An antibody against the PUA domain of a Picrophilus torridus pseudouridine synthase

An aspartate on a short helix, touched by both antibody chains, marked this site. The target was the PUA domain of the probable tRNA pseudouridine synthase B from Picrophilus torridus, and the binder was an antibody Fv. All structures and effects on binding were computed with a model, and none was measured.

The target sequence: YPKVIVKETALKNIAHGSDIYPAGIHAITGSPKKGDVVAVYTEKNELVATGTMMVNADEIYDLKVIDIDNVLI

The starting antibody, numbered sequentially along each chain: VH: QVQLVQSGAEVKKPGSSVKVSCKASGGGNYDYIDHWVRQAPGQGLEYLGYIDSDDGETNYNEKFKGRVTITADKSTSTAYMELSSLRSEDTAVYYCARQLLIVPYLPLLYWGQGTMVTVSS VL: DVVMTQSPLSLPVTLGQPASISCRSSQSLVDSDGDTLLYWFQQRPGQSPRRLIYKVSNRFSGVPDRFSGSGSGTDFTLKISRVEAEDVGVYYCMQSVQKIDTFGQGTKLEIK

At the start, heavy-chain CDR-H3 lay against the target's Ile28 strand and reached that aspartate, Asp58. Light-chain CDR-L2 also met Asp58 and hydrogen-bonded to target Ser31 and Lys33, while heavy-chain Tyr30 in CDR-H1 rested on target Pro22.

The first variant combined heavy-chain L100P with light-chain D31N and F60Y. Of the old residues, only Phe60 had a steady contact, against target Asp58. It scored above the start and became the running best. Tyr60 kept that contact, Asn31 made none, and heavy-chain Pro100 and Leu109 now met target Tyr61 and Asp58, respectively. The added packing may have helped, though no mutation could be credited alone.

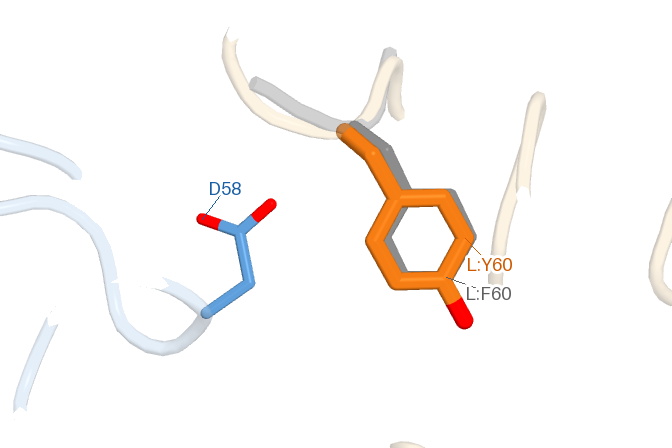
Light-chain F60Y beside target Asp58, with the old side chain gray, the new one orange and the target blue. The close-ups each come from a single predicted structure, whose polar contacts are dashed; some don't hold up in repeat predictions, and the text doesn't count them.

Light-chain Y60D and S61G came next. Tyr60 lay against target Asp58, while Ser61 hydrogen-bonded to Asn56 and Asp58 and touched Glu59. The pair scored far below the running best and gave no reliable pose. Plausibly, the acidic helix repelled the new carboxylate, and glycine sacrificed a useful hydroxyl.

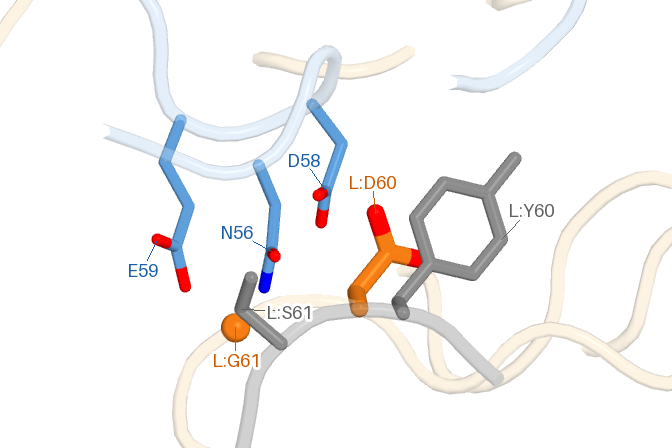
Light-chain Y60D and S61G near target Asn56, Asp58 and Glu59.

Heavy-chain Q99E and I102F were joined by light-chain Y60F, at the Asp58 contact. Gln99 had no steady partner, whereas Ile102 touched target Ile25 and Ile60 and paired its backbone with Ile28. This variant also scored far below the running best. Its placement was too uncertain to show which mutation was responsible.

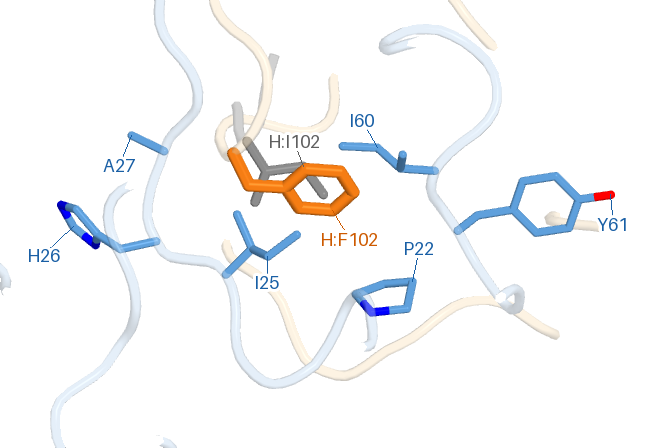
Heavy-chain I102F among target Pro22, Ile25 and Ile60.

Heavy-chain P104L, Y105H and L109I all fell within CDR-H3. Pro104 grazed target Ile28, Tyr105 leaned on Ser31, and Leu109 met Asp58. Together they scored far below the running best. No dependable complex emerged, but replacing the rigid proline may have altered the loop's shape.

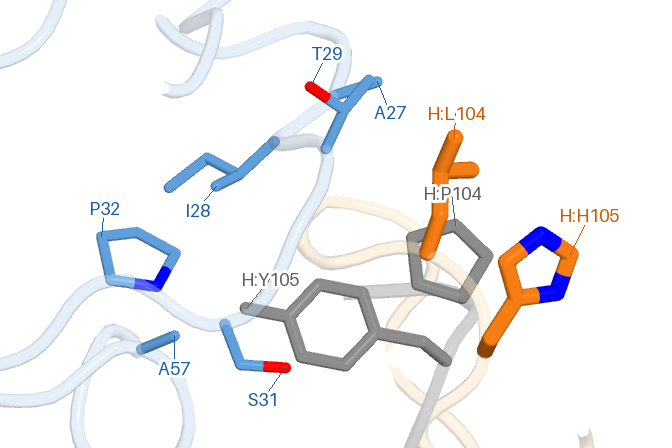
Heavy-chain P104L and Y105H near target Ile28, Thr29 and Ser31.

Heavy-chain Y30F changed a ring resting on target Pro22 and Tyr61, and light-chain Y60V replaced the one on Asp58. The result scored below the running best, with an uncertain pose. Either lost hydroxyl, or valine's shorter reach, could have mattered.

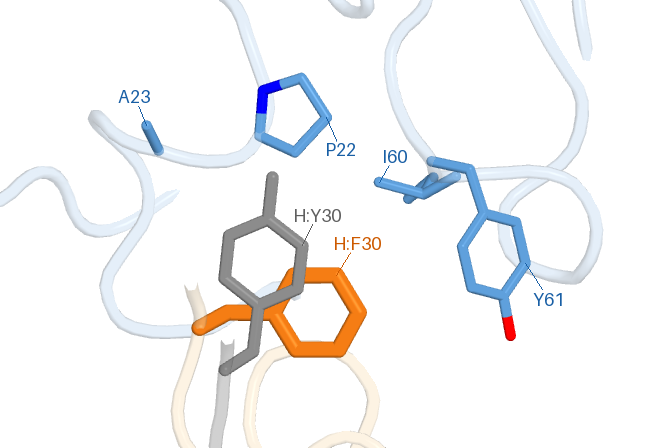
Heavy-chain Y30F near target Pro22 and Tyr61.

Heavy-chain Y30F was then paired with heavy-chain L106D, whose leucine covered target Ala57 and Asp58. This combination scored far below the running best. It could not be placed reliably, but exchanging hydrophobic packing for a negative charge beside Asp58 was a likely cost.

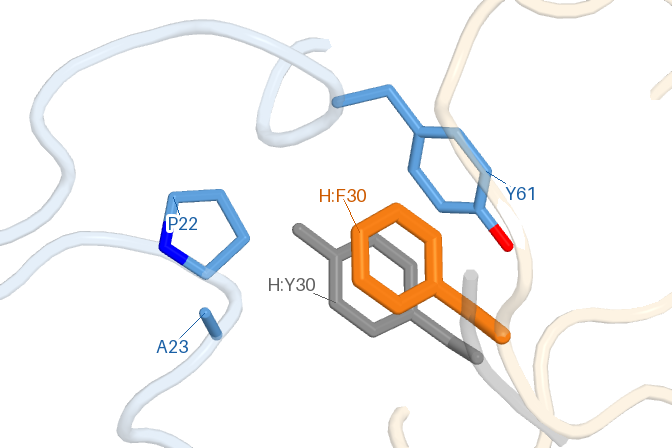
Heavy-chain Y30F, laid onto the earlier design's pose, with target Pro22, Ala23 and Tyr61.

Heavy-chain Y30W and I102F enlarged two side chains, the first on target Pro22 and Tyr61, the second on Ile25 and Ile60. Scoring above the running best, this variant took its place. Trp30 hydrogen-bonded to the backbone of target Tyr61, and Phe102 added Pro22 to the isoleucine's contacts. Heavy-chain Tyr105 also settled against target Ile28 and Thr29. The indole's hydrogen-bond donor, fuller coverage of the hydrophobic patch, or both could explain the gain.

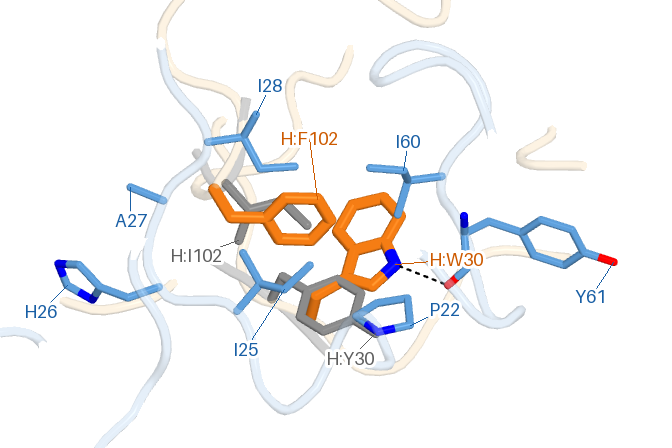
Heavy-chain Y30W and I102F with target Pro22, Ile25, Ile60 and Tyr61.

The next variant carried heavy-chain F102I with light-chain V30L and Y60D. Phe102 covered that patch, Val30 had no steady contact, and Tyr60 lay on target Asp58. It scored below the running best. Ile102 traded target Ile60 for His26, Leu30 found no partner, and heavy-chain Trp30 lost its hydrogen bond. Asp60 sat close to target Asp58, suggesting repulsion between like charges.

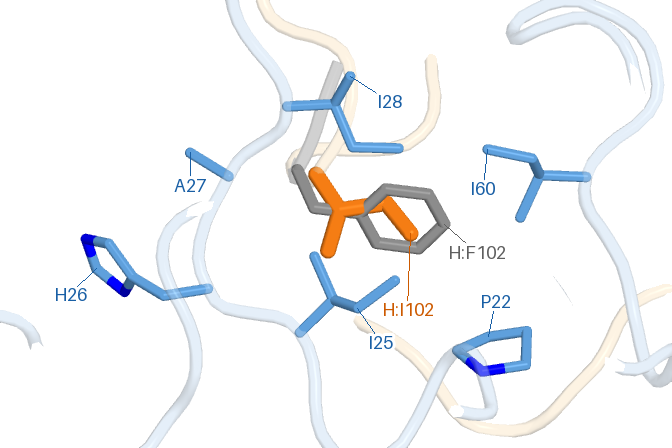
Heavy-chain F102I near target Pro22, Ile25, His26 and Ile60.

Heavy-chain P104I accompanied light-chain K55T and Y60N. The proline brushed target Ile28, the lysine hydrogen-bonded to Ser31, and the tyrosine touched Asp58. These mutations scored far below the running best and left the pose unresolved. Shorter light-chain side chains may have failed to reach their partners.

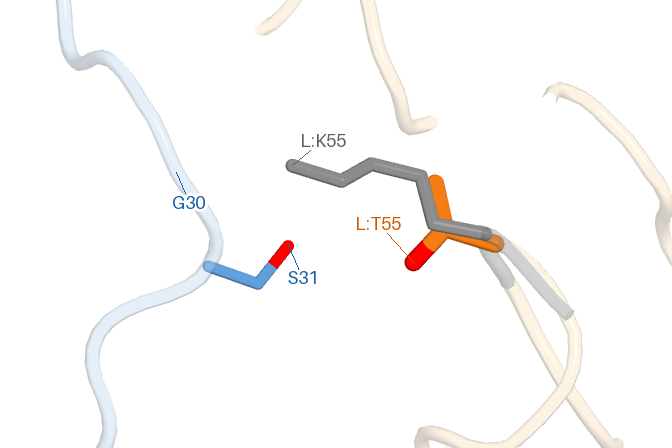
Light-chain K55T beside target Gly30 and Ser31.

Heavy-chain L101A, on its own, trimmed a CDR-H3 residue with no steady target contact. It scored above the running best and was carried forward. Alanine made no contact either, and heavy-chain Tyr105 slipped off target Thr29, so the contacts did not explain the gain.

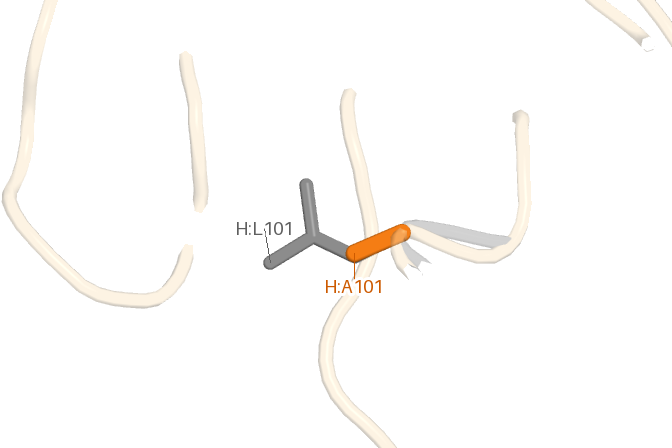
Heavy-chain L101A, with no target residue close enough to draw.

Light-chain Y54Q, K55N and S61R followed. The framework residue Tyr54 skimmed target Ser31 and Lys33, Lys55 bonded to Ser31, and Ser61 bonded to Asn56 and Asp58. The trio scored far below the running best. Arg61 formed a salt bridge with target Glu59 and kept the backbone bond to Asp58, but the serine's other hydrogen bonds disappeared. Asn55 only grazed target Ser31, and Gln54 lost contact. Those losses apparently outweighed both the salt bridge and some new heavy-chain contacts.

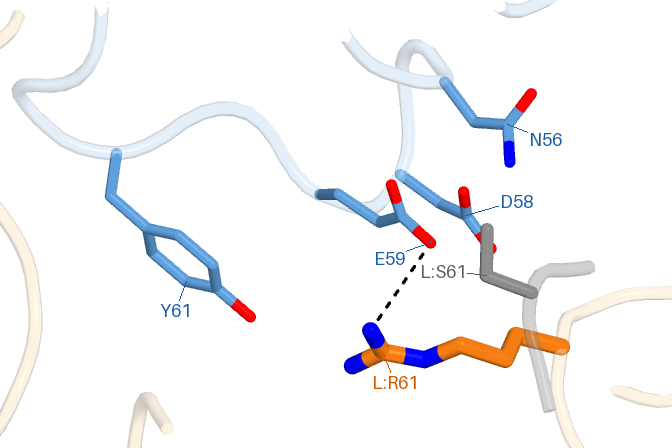
Light-chain S61R with target Asn56, Asp58 and Glu59.

Heavy-chain G28N altered a glycine at the edge of target Tyr61, while light-chain K55R changed the partner of Ser31. This variant scored below the running best. Arginine preserved the hydrogen bond, and Asn28 made no steady contact. The heavy chain gained contacts, including a salt bridge from its Asp31 to target Lys7, but lost the Trp30 bond and some CDR-H3 packing. The loops may have shifted unfavorably.

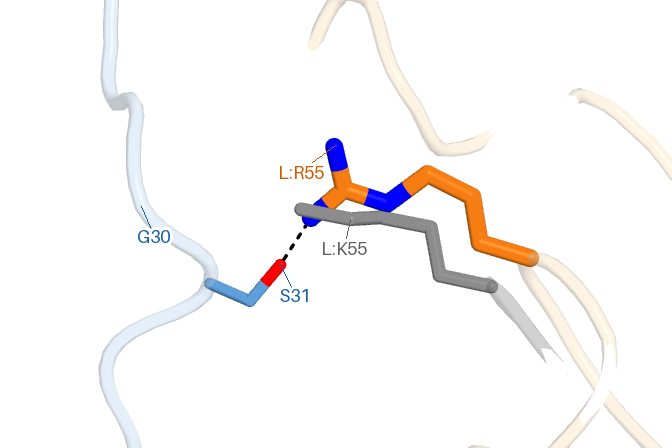
Light-chain K55R beside target Gly30 and Ser31.

Heavy-chain F102I was then tested alone, removing the ring from target Pro22, Ile25 and Ile60. It scored about level with the running best, which kept Phe102. Isoleucine held those contacts and the backbone bond to Ile28, and added His26. Either hydrophobic residue therefore seemed adequate, suggesting that Y30W had mattered more in the earlier pairing.

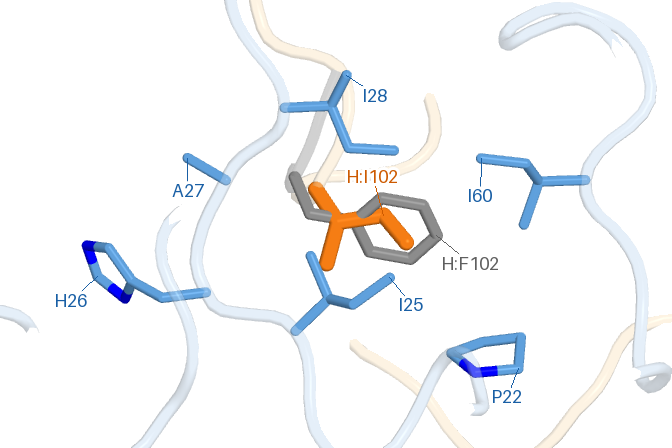
Heavy-chain F102I among target Pro22, Ile25, Ile28 and Ile60.

Heavy-chain G26L and G27M replaced glycines that lightly touched target Tyr61, and light-chain Y60M replaced the ring on Asp58. The variant scored far below the running best. Met60 still met Asp58, but Leu26 only brushed the target and Met27 had no steady partner. Heavy-chain Trp30 exchanged its hydrogen bond for packing against target Ile60. Perhaps CDR-H1 needed glycine's flexibility to position the indole.

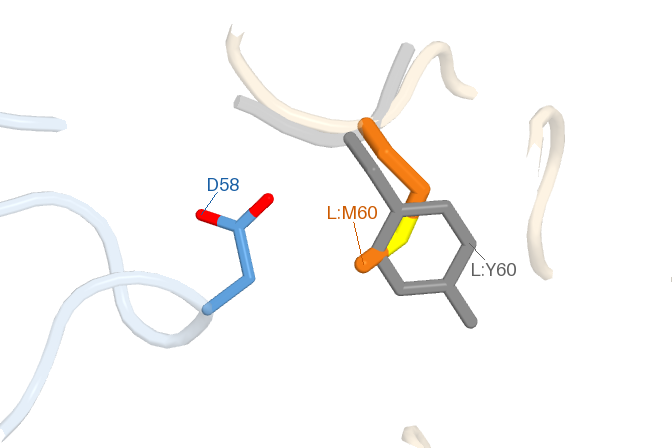
Light-chain Y60M beside target Asp58.

Heavy-chain L109I, at a contact with target Asp58, came with light-chain Y54L, on the fringe of Ser31 and Lys33. They scored far below the running best. Ile109 kept its contact and Leu54 pressed against target Ser31, but heavy-chain Tyr105 and light-chain Lys55 both lost hold of that serine. The new leucine may have displaced better partners.

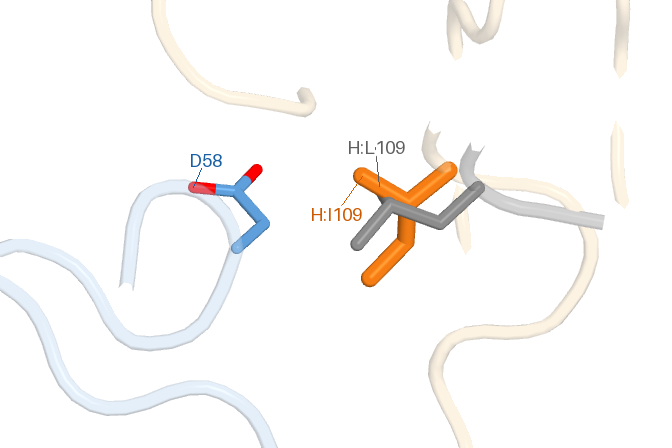
Heavy-chain L109I beside target Asp58.

Heavy-chain Y105F and L106A were combined with light-chain Y60F. Tyr105 lay on target Ile28 and Ser31, Leu106 on Ala57 and Asp58, and Tyr60 on Asp58. This set scored far below the running best, without a trustworthy pose. Lost hydroxyls and reduced packing against the helix were both possible causes.

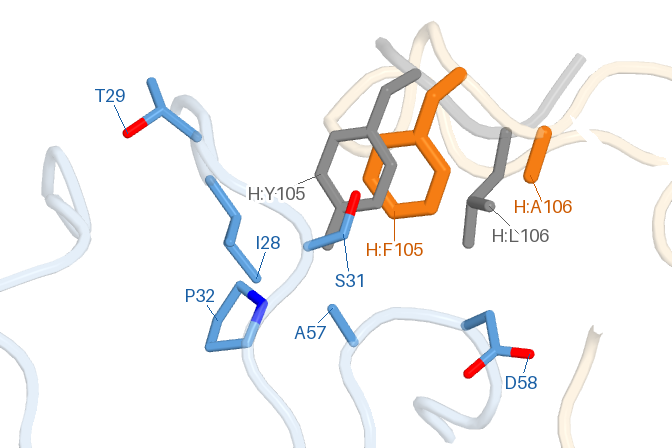
Heavy-chain Y105F and L106A near target Ile28, Ser31, Ala57 and Asp58.

The overall best was thus the variant that introduced L101A. It carried heavy-chain Y30W, L100P, L101A and I102F with light-chain D31N and F60Y. It scored far above the start, and its interface was predicted with moderate confidence.

Its sequence: VH: QVQLVQSGAEVKKPGSSVKVSCKASGGGNWDYIDHWVRQAPGQGLEYLGYIDSDDGETNYNEKFKGRVTITADKSTSTAYMELSSLRSEDTAVYYCARQPAFVPYLPLLYWGQGTMVTVSS VL: DVVMTQSPLSLPVTLGQPASISCRSSQSLVNSDGDTLLYWFQQRPGQSPRRLIYKVSNRYSGVPDRFSGSGSGTDFTLKISRVEAEDVGVYYCMQSVQKIDTFGQGTKLEIK

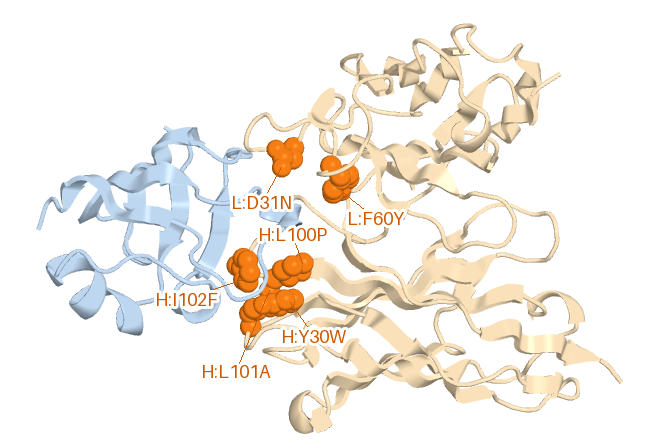
The whole final complex, with the target pale blue, the binder pale orange and side chains that differ from the start as orange spheres.

In the heavy chain, the predictions favored tryptophan at position 30, bonding to the backbone of target Tyr61. Position 102 suited phenylalanine or isoleucine, covering target Pro22, Ile25 and Ile60 while its backbone paired with Ile28. Heavy-chain Tyr105 supplied a ring against target Ile28 and Ser31, and leucines 106 and 109 covered the Asp58 helix. Alanine was preferred to leucine at 101, for no visible reason.

In the light chain, they favored Tyr60 against target Asp58, a small hydrogen-bonding Ser61 beside it, and polar Lys55 and Asn58 reaching target Ser31 and Lys33. Most of these preferences were inferred from grouped mutations or retained contacts. With that caution, the predictions argued against placing acids near target Asp58, enlarging the CDR-H1 glycines, replacing heavy-chain Pro104 or light-chain Tyr54, and trading established hydrogen bonds for a new salt bridge.